# Reading a nanobody interface on an OmpA family protein

The starting design is a 122-residue nanobody aimed at an OmpA family protein from a Gammaproteobacteria bacterium. All structures and outcomes here are computed predictions, and real binding may differ.

Target sequence: MVPTDDDGRAVSTTFNFEFDKSDISTADFTRLQQIAKRLTEHRDRTATISGHCDERGTREYNLALGERRAKAVADFLMSAGVRESQITTKSMGEEVPLDAASTEAAWAKNRRAVIDIR

Starting design: QVQLQESGGGLVQAGGSLRLSCAASGTTFSASDAGWYRQAPGKEREFVATILSSGITFYADSVKGRFTISRDNAKNTVYLQMNSLKPEDTAVYYCAVLQRSSDPGGIGRRYWGQGTQVTVSS

The predicted pose of the binder on its target:
Amino acid sequence: MVPTDDDGRAVSTTFNFEFDKSDISTADFTRLQQIAKRLTEHRDRTATISGHCDERGTREYNLALGERRAKAVADFLMSAGVRESQITTKSMGEEVPLDAASTEAAWAKNRRAVIDIR
Amino acid sequence: QVQLQESGGGLVQAGGSLRLSCAASGTTFSASDAGWYRQAPGKEREFVATILSSGITFYADSVKGRFTISRDNAKNTVYLQMNSLKPEDTAVYYCAVLQRSSDPGGIGRRYWGQGTQVTVSS
């Protein structure tokens, strides 16, 4: 199932974060609501939410930060009506970068949570 | 322990209005998200509306424009104003509060009230 906006266009399931933060940007609320709507409409579907970090900090610290990022997205989806049984969270820490360069542009891409709906 | 008590349900004719209240205790309500769900006989419980601790609101499509969720943090209370009621709105309405987990990687816990009956006659 690919979540869509009101016009039927696919919505991105990647949500980015500021350095060392796990707060969800208010700019992302509409996309998250659209994903939540699809999950509430399709109770047989599940969402796996993976938290990711850029390389700065220890691996252990970033594993925990990734967990907080995934948890923040999960809590939002639950507040928007999604069942706990539909949600699984995990953290990849810094281990799966989208862009491995040591630049601010790459780090910004890597600081993310990704929702995989099955 | 979190306790939630709904009130304000009843019987109303189609086109009418009701206001539901839910008083919360045993949680830091101002830091919690709160919402309303409903369950009609023979159906699964469905999402109606939520209000975040920030005050931002979300609604199910079936109630958007007719229902308004609000909160009063001083009274630890969440409200649901239901206007233009339809027979399809007949259900037991449940208040819910999401208490965020303090554990890393832990998902928040949703707590439920006992429910209040809303019946909309045609």

Residues are numbered sequentially along each chain, without an antibody scheme, and substitutions are always in the binder.

The binder lies across two target helices and nearby loops. Its D33 (CDR1) and T50 (CDR2) hydrogen-bond to target S79, while I56 and F58 (CDR2) cover target F29, Q33 and F76. CDR3 runs along target K71, D75 and M78. In the framework, E44 forms salt bridges with target R43 and R83, and D61 with target K37.

## Mutant 1: T50Q and R110F

Is binding lost with T50Q and R110F?

Result: Yes, predicted binding declines sharply, and the model cannot place the mutant reliably. Binder T50 donates a hydrogen bond to the backbone of target S79, and R110 in CDR3 does so to target M78 and V82. Glutamine may be too long for the first job, and phenylalanine's ring cannot do the second.

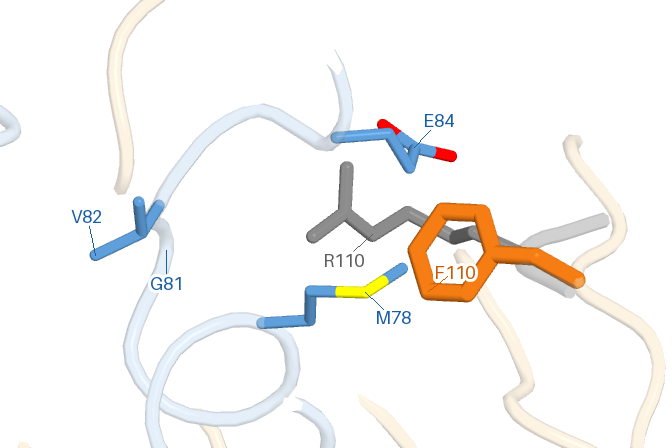
R110F overlaid on the earlier pose near target M78 and V82, with the old side chain gray, the new one orange and target residues blue. Dashes in these pictures mark polar contacts in a single prediction; only those that persist from model to model count as bonds in the text.

## Mutant 2: G106N, G108N and R110Y

Should we worry about G106N, G108N and R110Y?

Result: Yes, binding is predicted to worsen greatly, with no trustworthy pose. In CDR3, G106 grazes target K71 and the G108 backbone bonds to target D75. Replacing these glycines may restrict the loop, while tyrosine lacks arginine's multiple hydrogen-bond donors.

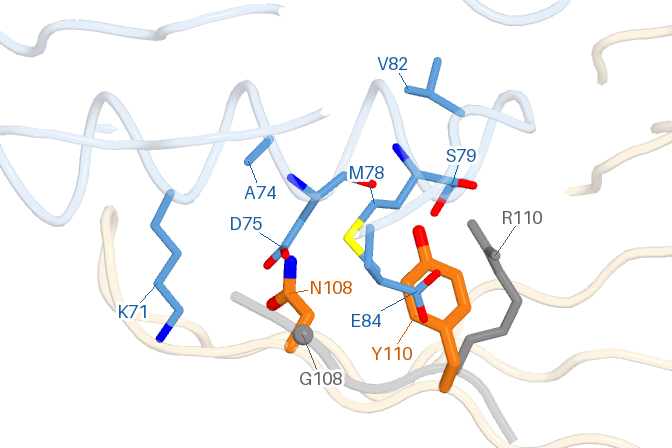
R110Y and G108N overlaid on the earlier pose near target D75, M78 and V82.

## Mutant 3: R100N, D103Y and R110F

Does the binder bind better with R100N, D103Y and R110F?

Result: No, it is predicted to bind far worse, and its placement is uncertain. CDR3 residues R100 and D103 only brush target D75 and K71, respectively. Losing R110's backbone bonds is the likelier cause, though it is not tested alone.

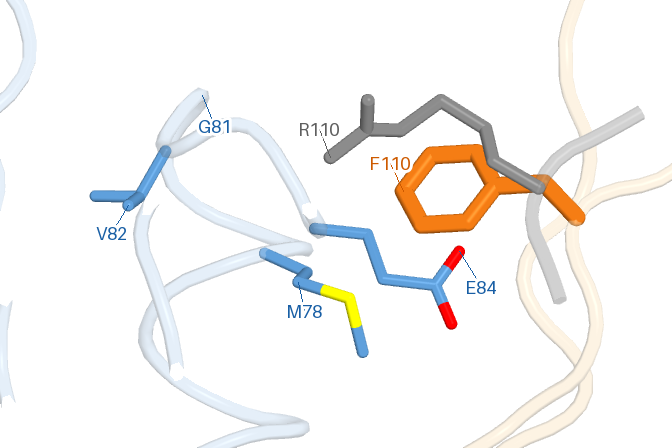
R110F near target M78, G81 and V82.

## Mutant 4: D33R and G106Q

Does binding suffer with D33R and G106Q?

Result: Yes, predicted binding falls steeply, and no dependable pose emerges. Binder D33 offers a short, acidic hydrogen-bond partner to target S79. Arginine reverses the charge and may not fit there, while glutamine may crowd the loop near target K71.

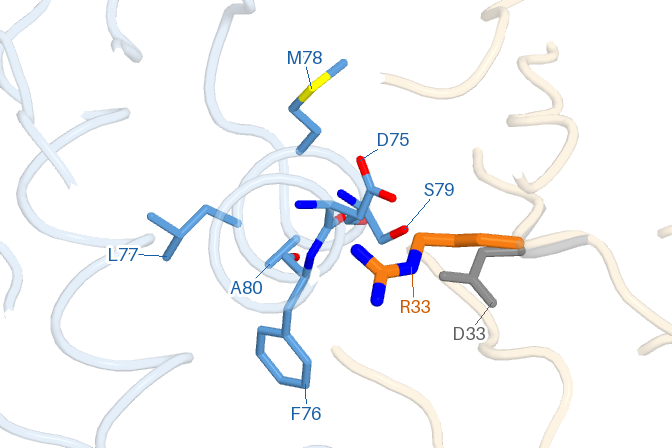
D33R overlaid on the earlier pose near target D75 and S79.

## Mutant 5: L52Y, R100G and D103N

Are L52Y, R100G and D103N cause for concern?

Result: No, they are expected to enhance binding greatly. In CDR2, L52 only skims target F29, F76 and S79. Tyrosine rests against F76 and S79 and hydrogen-bonds to the F76 backbone, plausibly contributing to the gain. Positions 100 and 103 stay marginal, and binder S101 loses its bond to target K71. All three substitutions carry forward in the best design so far.

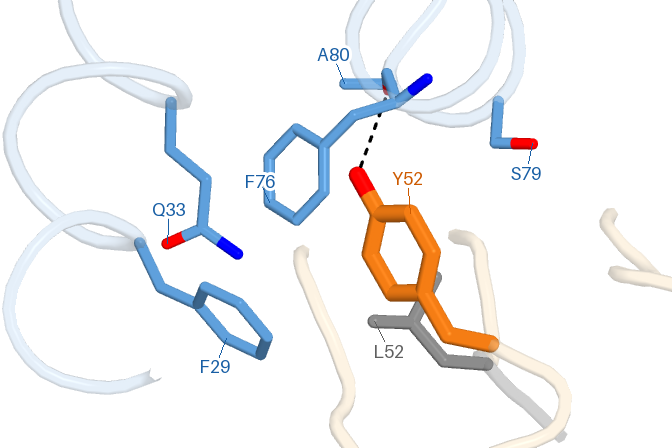
L52Y beside target F29, F76 and S79.

## Mutant 6: D33T, L98H and R110I

Is binding better with D33T, L98H and R110I?

Result: No, it is predicted to be much worse, with no reliable pose. L98 in CDR3 lies against target D75, M78 and S79, where polar histidine may fit less well. Isoleucine cannot replace R110's hydrogen bonds, and threonine removes D33's charge.

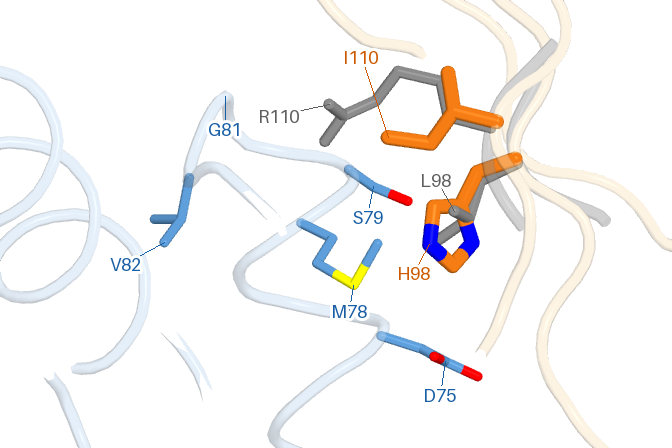
L98H and R110I overlaid on the earlier pose near target D75, M78 and V82.

## Mutant 7: Y52L, I56Y and G105S

Is binding lost with Y52L, I56Y and G105S?

Result: Yes, predicted binding declines. Leucine 52 contacts target F29 and F76 but gives up tyrosine's hydrogen bond. Y56 meets target F29 as isoleucine did, and S105 in CDR3 gains contacts with target E67 and T89. Binder D61 also approaches target D6, a like charge. The losses may outweigh the gains, but no single cause is isolated.

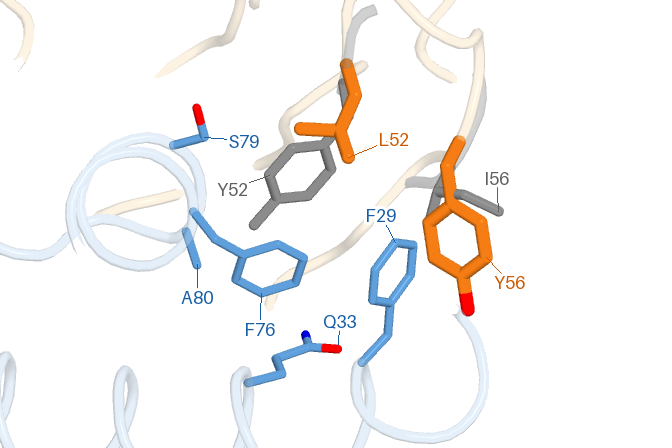
Y52L and I56Y beside target F29, Q33 and F76.

## Mutant 8: I56Y, G100R and P104T

Should we worry about I56Y, G100R and P104T?

Result: No, they should enhance binding, according to the model. Y56 keeps isoleucine's contact with target F29 and now also touches and hydrogen-bonds to target Q33. The restored R100 settles against target D75, while T104 loses proline's faint contacts. Binder S101 and Y37 gain bonds to target D75 and M78, respectively, so the benefit may be shared. This becomes the best design so far.

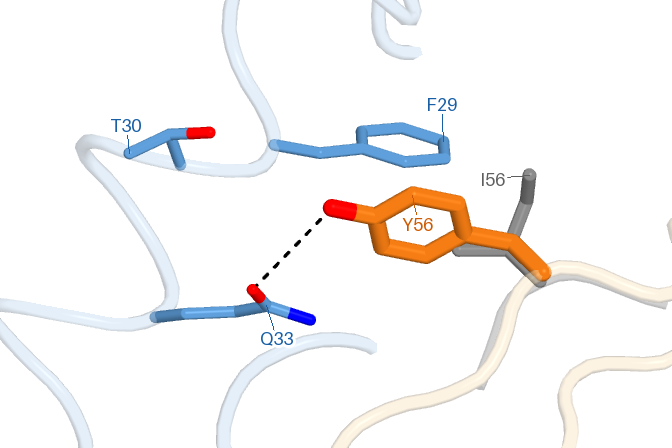
I56Y beside target F29, T30 and Q33.

## Mutant 9: L98T, S101G and R110H

Does the binder bind better with L98T, S101G and R110H?

Result: No, it is predicted to bind worse. T98 loses leucine's packing against target D75 and M78. G101 keeps the backbone bond to D75, but loses serine's side-chain bond and its contact with target K71. H110 still bonds to M78 but no longer to target V82. These smaller side chains seem to loosen CDR3's hold.

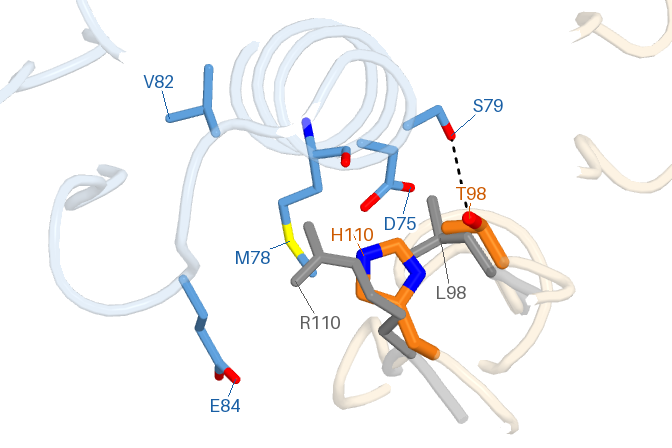
R110H and L98T near target D75, M78 and V82.

## Mutant 10: D33R, S101A and G106R

Does binding suffer with D33R, S101A and G106R?

Result: Yes, predicted binding drops sharply, leaving no credible pose. Alanine lacks the hydroxyl that S101 offers target D75. The arginines put bulk and positive charge beside target S79 and the already positive K71, and either could be disruptive.

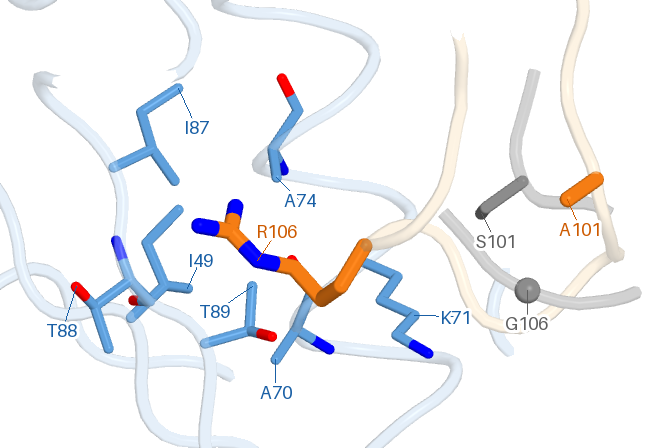
G106R and S101A overlaid on the earlier pose near target K71, A74 and T89.

## Mutant 11: Y52T, Y56I and L98I

Are Y52T, Y56I and L98I cause for concern?

Result: Yes, binding is predicted to worsen greatly. T52 loses target F76 and hardly reaches S79, I56 loses target Q33, and I98 keeps target M78 but not D75. A new salt bridge from binder R100 to D75 apparently cannot offset this thinner coverage of both helices.

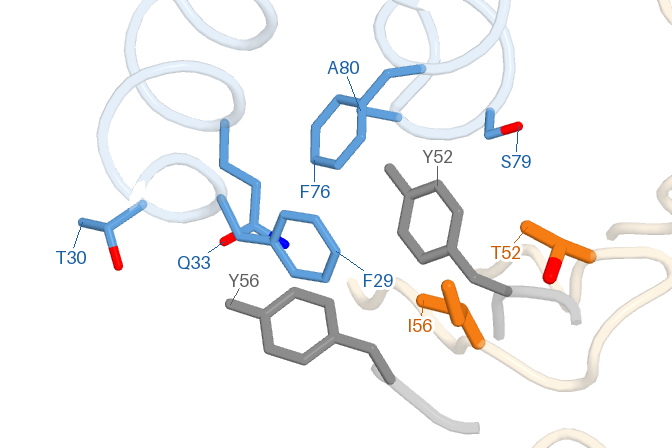
Y56I and Y52T near target F29, Q33 and F76.

## Mutant 12: Y52T, T57G and F58G

Is binding better with Y52T, T57G and F58G?

Result: No, it is expected to be far worse, and the pose is unresolved. Binder Y52 and F58 cover target F76, S79, Q33 and A80, while T57 grazes Q33. Removing both rings probably leaves that surface bare, and two glycines may make CDR2 too flexible.

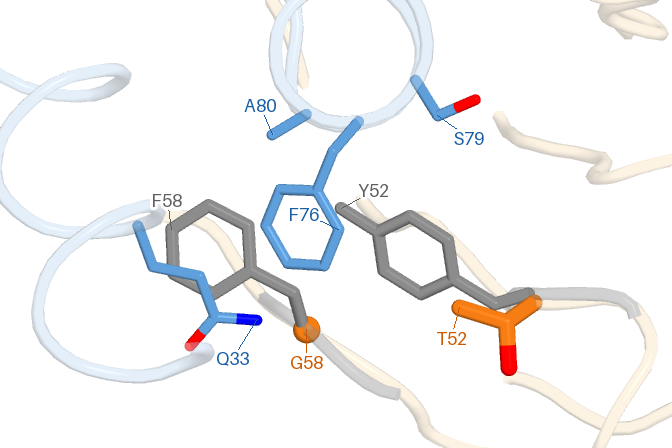
Y52T and F58G overlaid on the earlier pose near target Q33, F76 and A80.

## Mutant 13: Y52R, G106A and R110Q

Is binding lost with Y52R, G106A and R110Q?

Result: Yes, predicted binding declines steeply, with no convincing placement. R52 would put a charge beside hydrophobic target F76. Q110 is shorter than arginine and may not bridge target M78 and V82, while A106 may stiffen the loop near target K71.

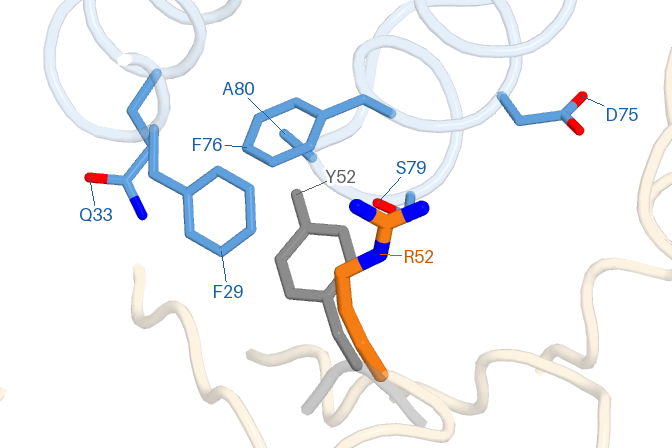
Y52R near target F29, F76 and S79.

## Mutant 14: D33N and N103T

Should we worry about D33N and N103T?

Result: Yes, binding is predicted to worsen greatly. Yet N33 keeps aspartate's packing and hydrogen bond with target S79, and T103 adds only faint contact with target R68 and K71. The contacts do not explain the drop, though the lost charge may matter.

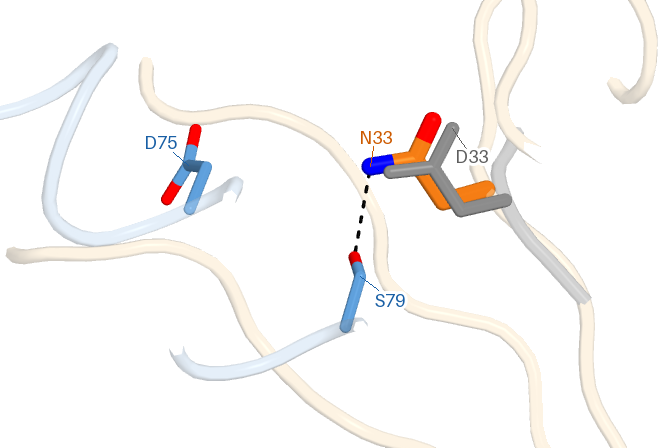
D33N beside target D75 and S79.

## Mutant 15: Y52L and F58L

Does the binder bind better with Y52L and F58L?

Result: Yes, it is predicted to bind better. L52 trades tyrosine's hydrogen bond for packing on target F29 alongside F76. L58 keeps target Q33 and A80 and adds F76. Binder Y56 lets go of Q33, but the backbone of binder Y59 bonds to it.

Binder D61 approaches target D6 here too, so neither that approach nor Y52L, both seen in mutant 7, rules out a gain. The two leucines may fit well together around F76, and both carry forward in the best design so far.

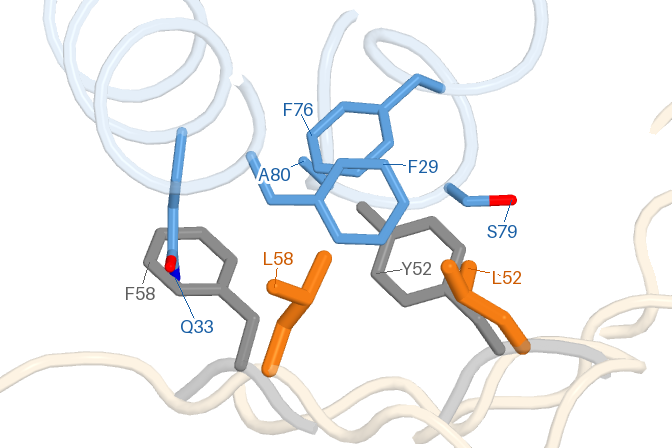
Y52L and F58L beside target F29, Q33, F76 and A80.

## Mutant 16: T28I, A34V and L58F

Does binding suffer with T28I, A34V and L58F?

Result: Yes, predicted binding falls sharply. F58 touches the same target residues as leucine (Q33, F76 and A80), and CDR1 positions 28 and 34 make no lasting contact before or after. The contacts leave this unexplained, though added bulk could alter the binder's own packing.

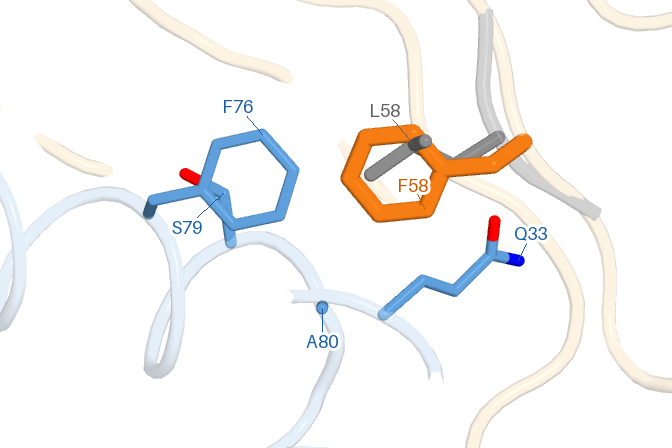
L58F beside target Q33, F76 and A80.

## The final design

Mutant 15 is the best overall, with a confidently modelled interface and much better predicted binding than the start. It retains I56Y, F58L, D103N and P104T, while positions 52 and 100 have returned to their starting residues.

Final design: QVQLQESGGGLVQAGGSLRLSCAASGTTFSASDAGWYRQAPGKEREFVATILSSGYTLYADSVKGRFTISRDNAKNTVYLQMNSLKPEDTAVYYCAVLQRSSNTGGIGRRYWGQGTQVTVSS

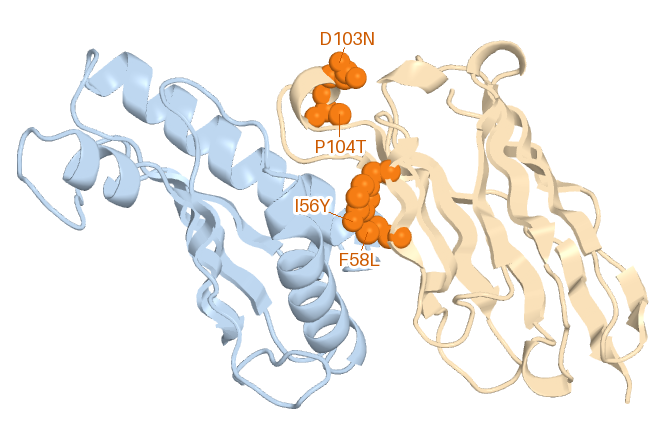
The final complex, with the target pale blue, the binder pale orange and side chains that differ from the start as orange spheres.

## What this target wants

The predictions favor hydrophobic cover over target F29, F76 and A80, supplied by binder L52, Y56 and L58. Tyrosine also serves at 52 when paired with F58. Around target S79, they favor short hydrogen-bonding side chains, D33 and T50.

In CDR3, they favor L98 against target M78, R100 and S101 at target D75, and R110 reaching the backbone of target M78 and V82. The framework's acidic E44 and D61 keep their salt bridges, although neither is varied.

The predictions argue against replacing binder D33, L98, G106 or R110, and against small or charged side chains on the target's F76 patch. Every mutant changes several residues, so these preferences remain inferences from combinations.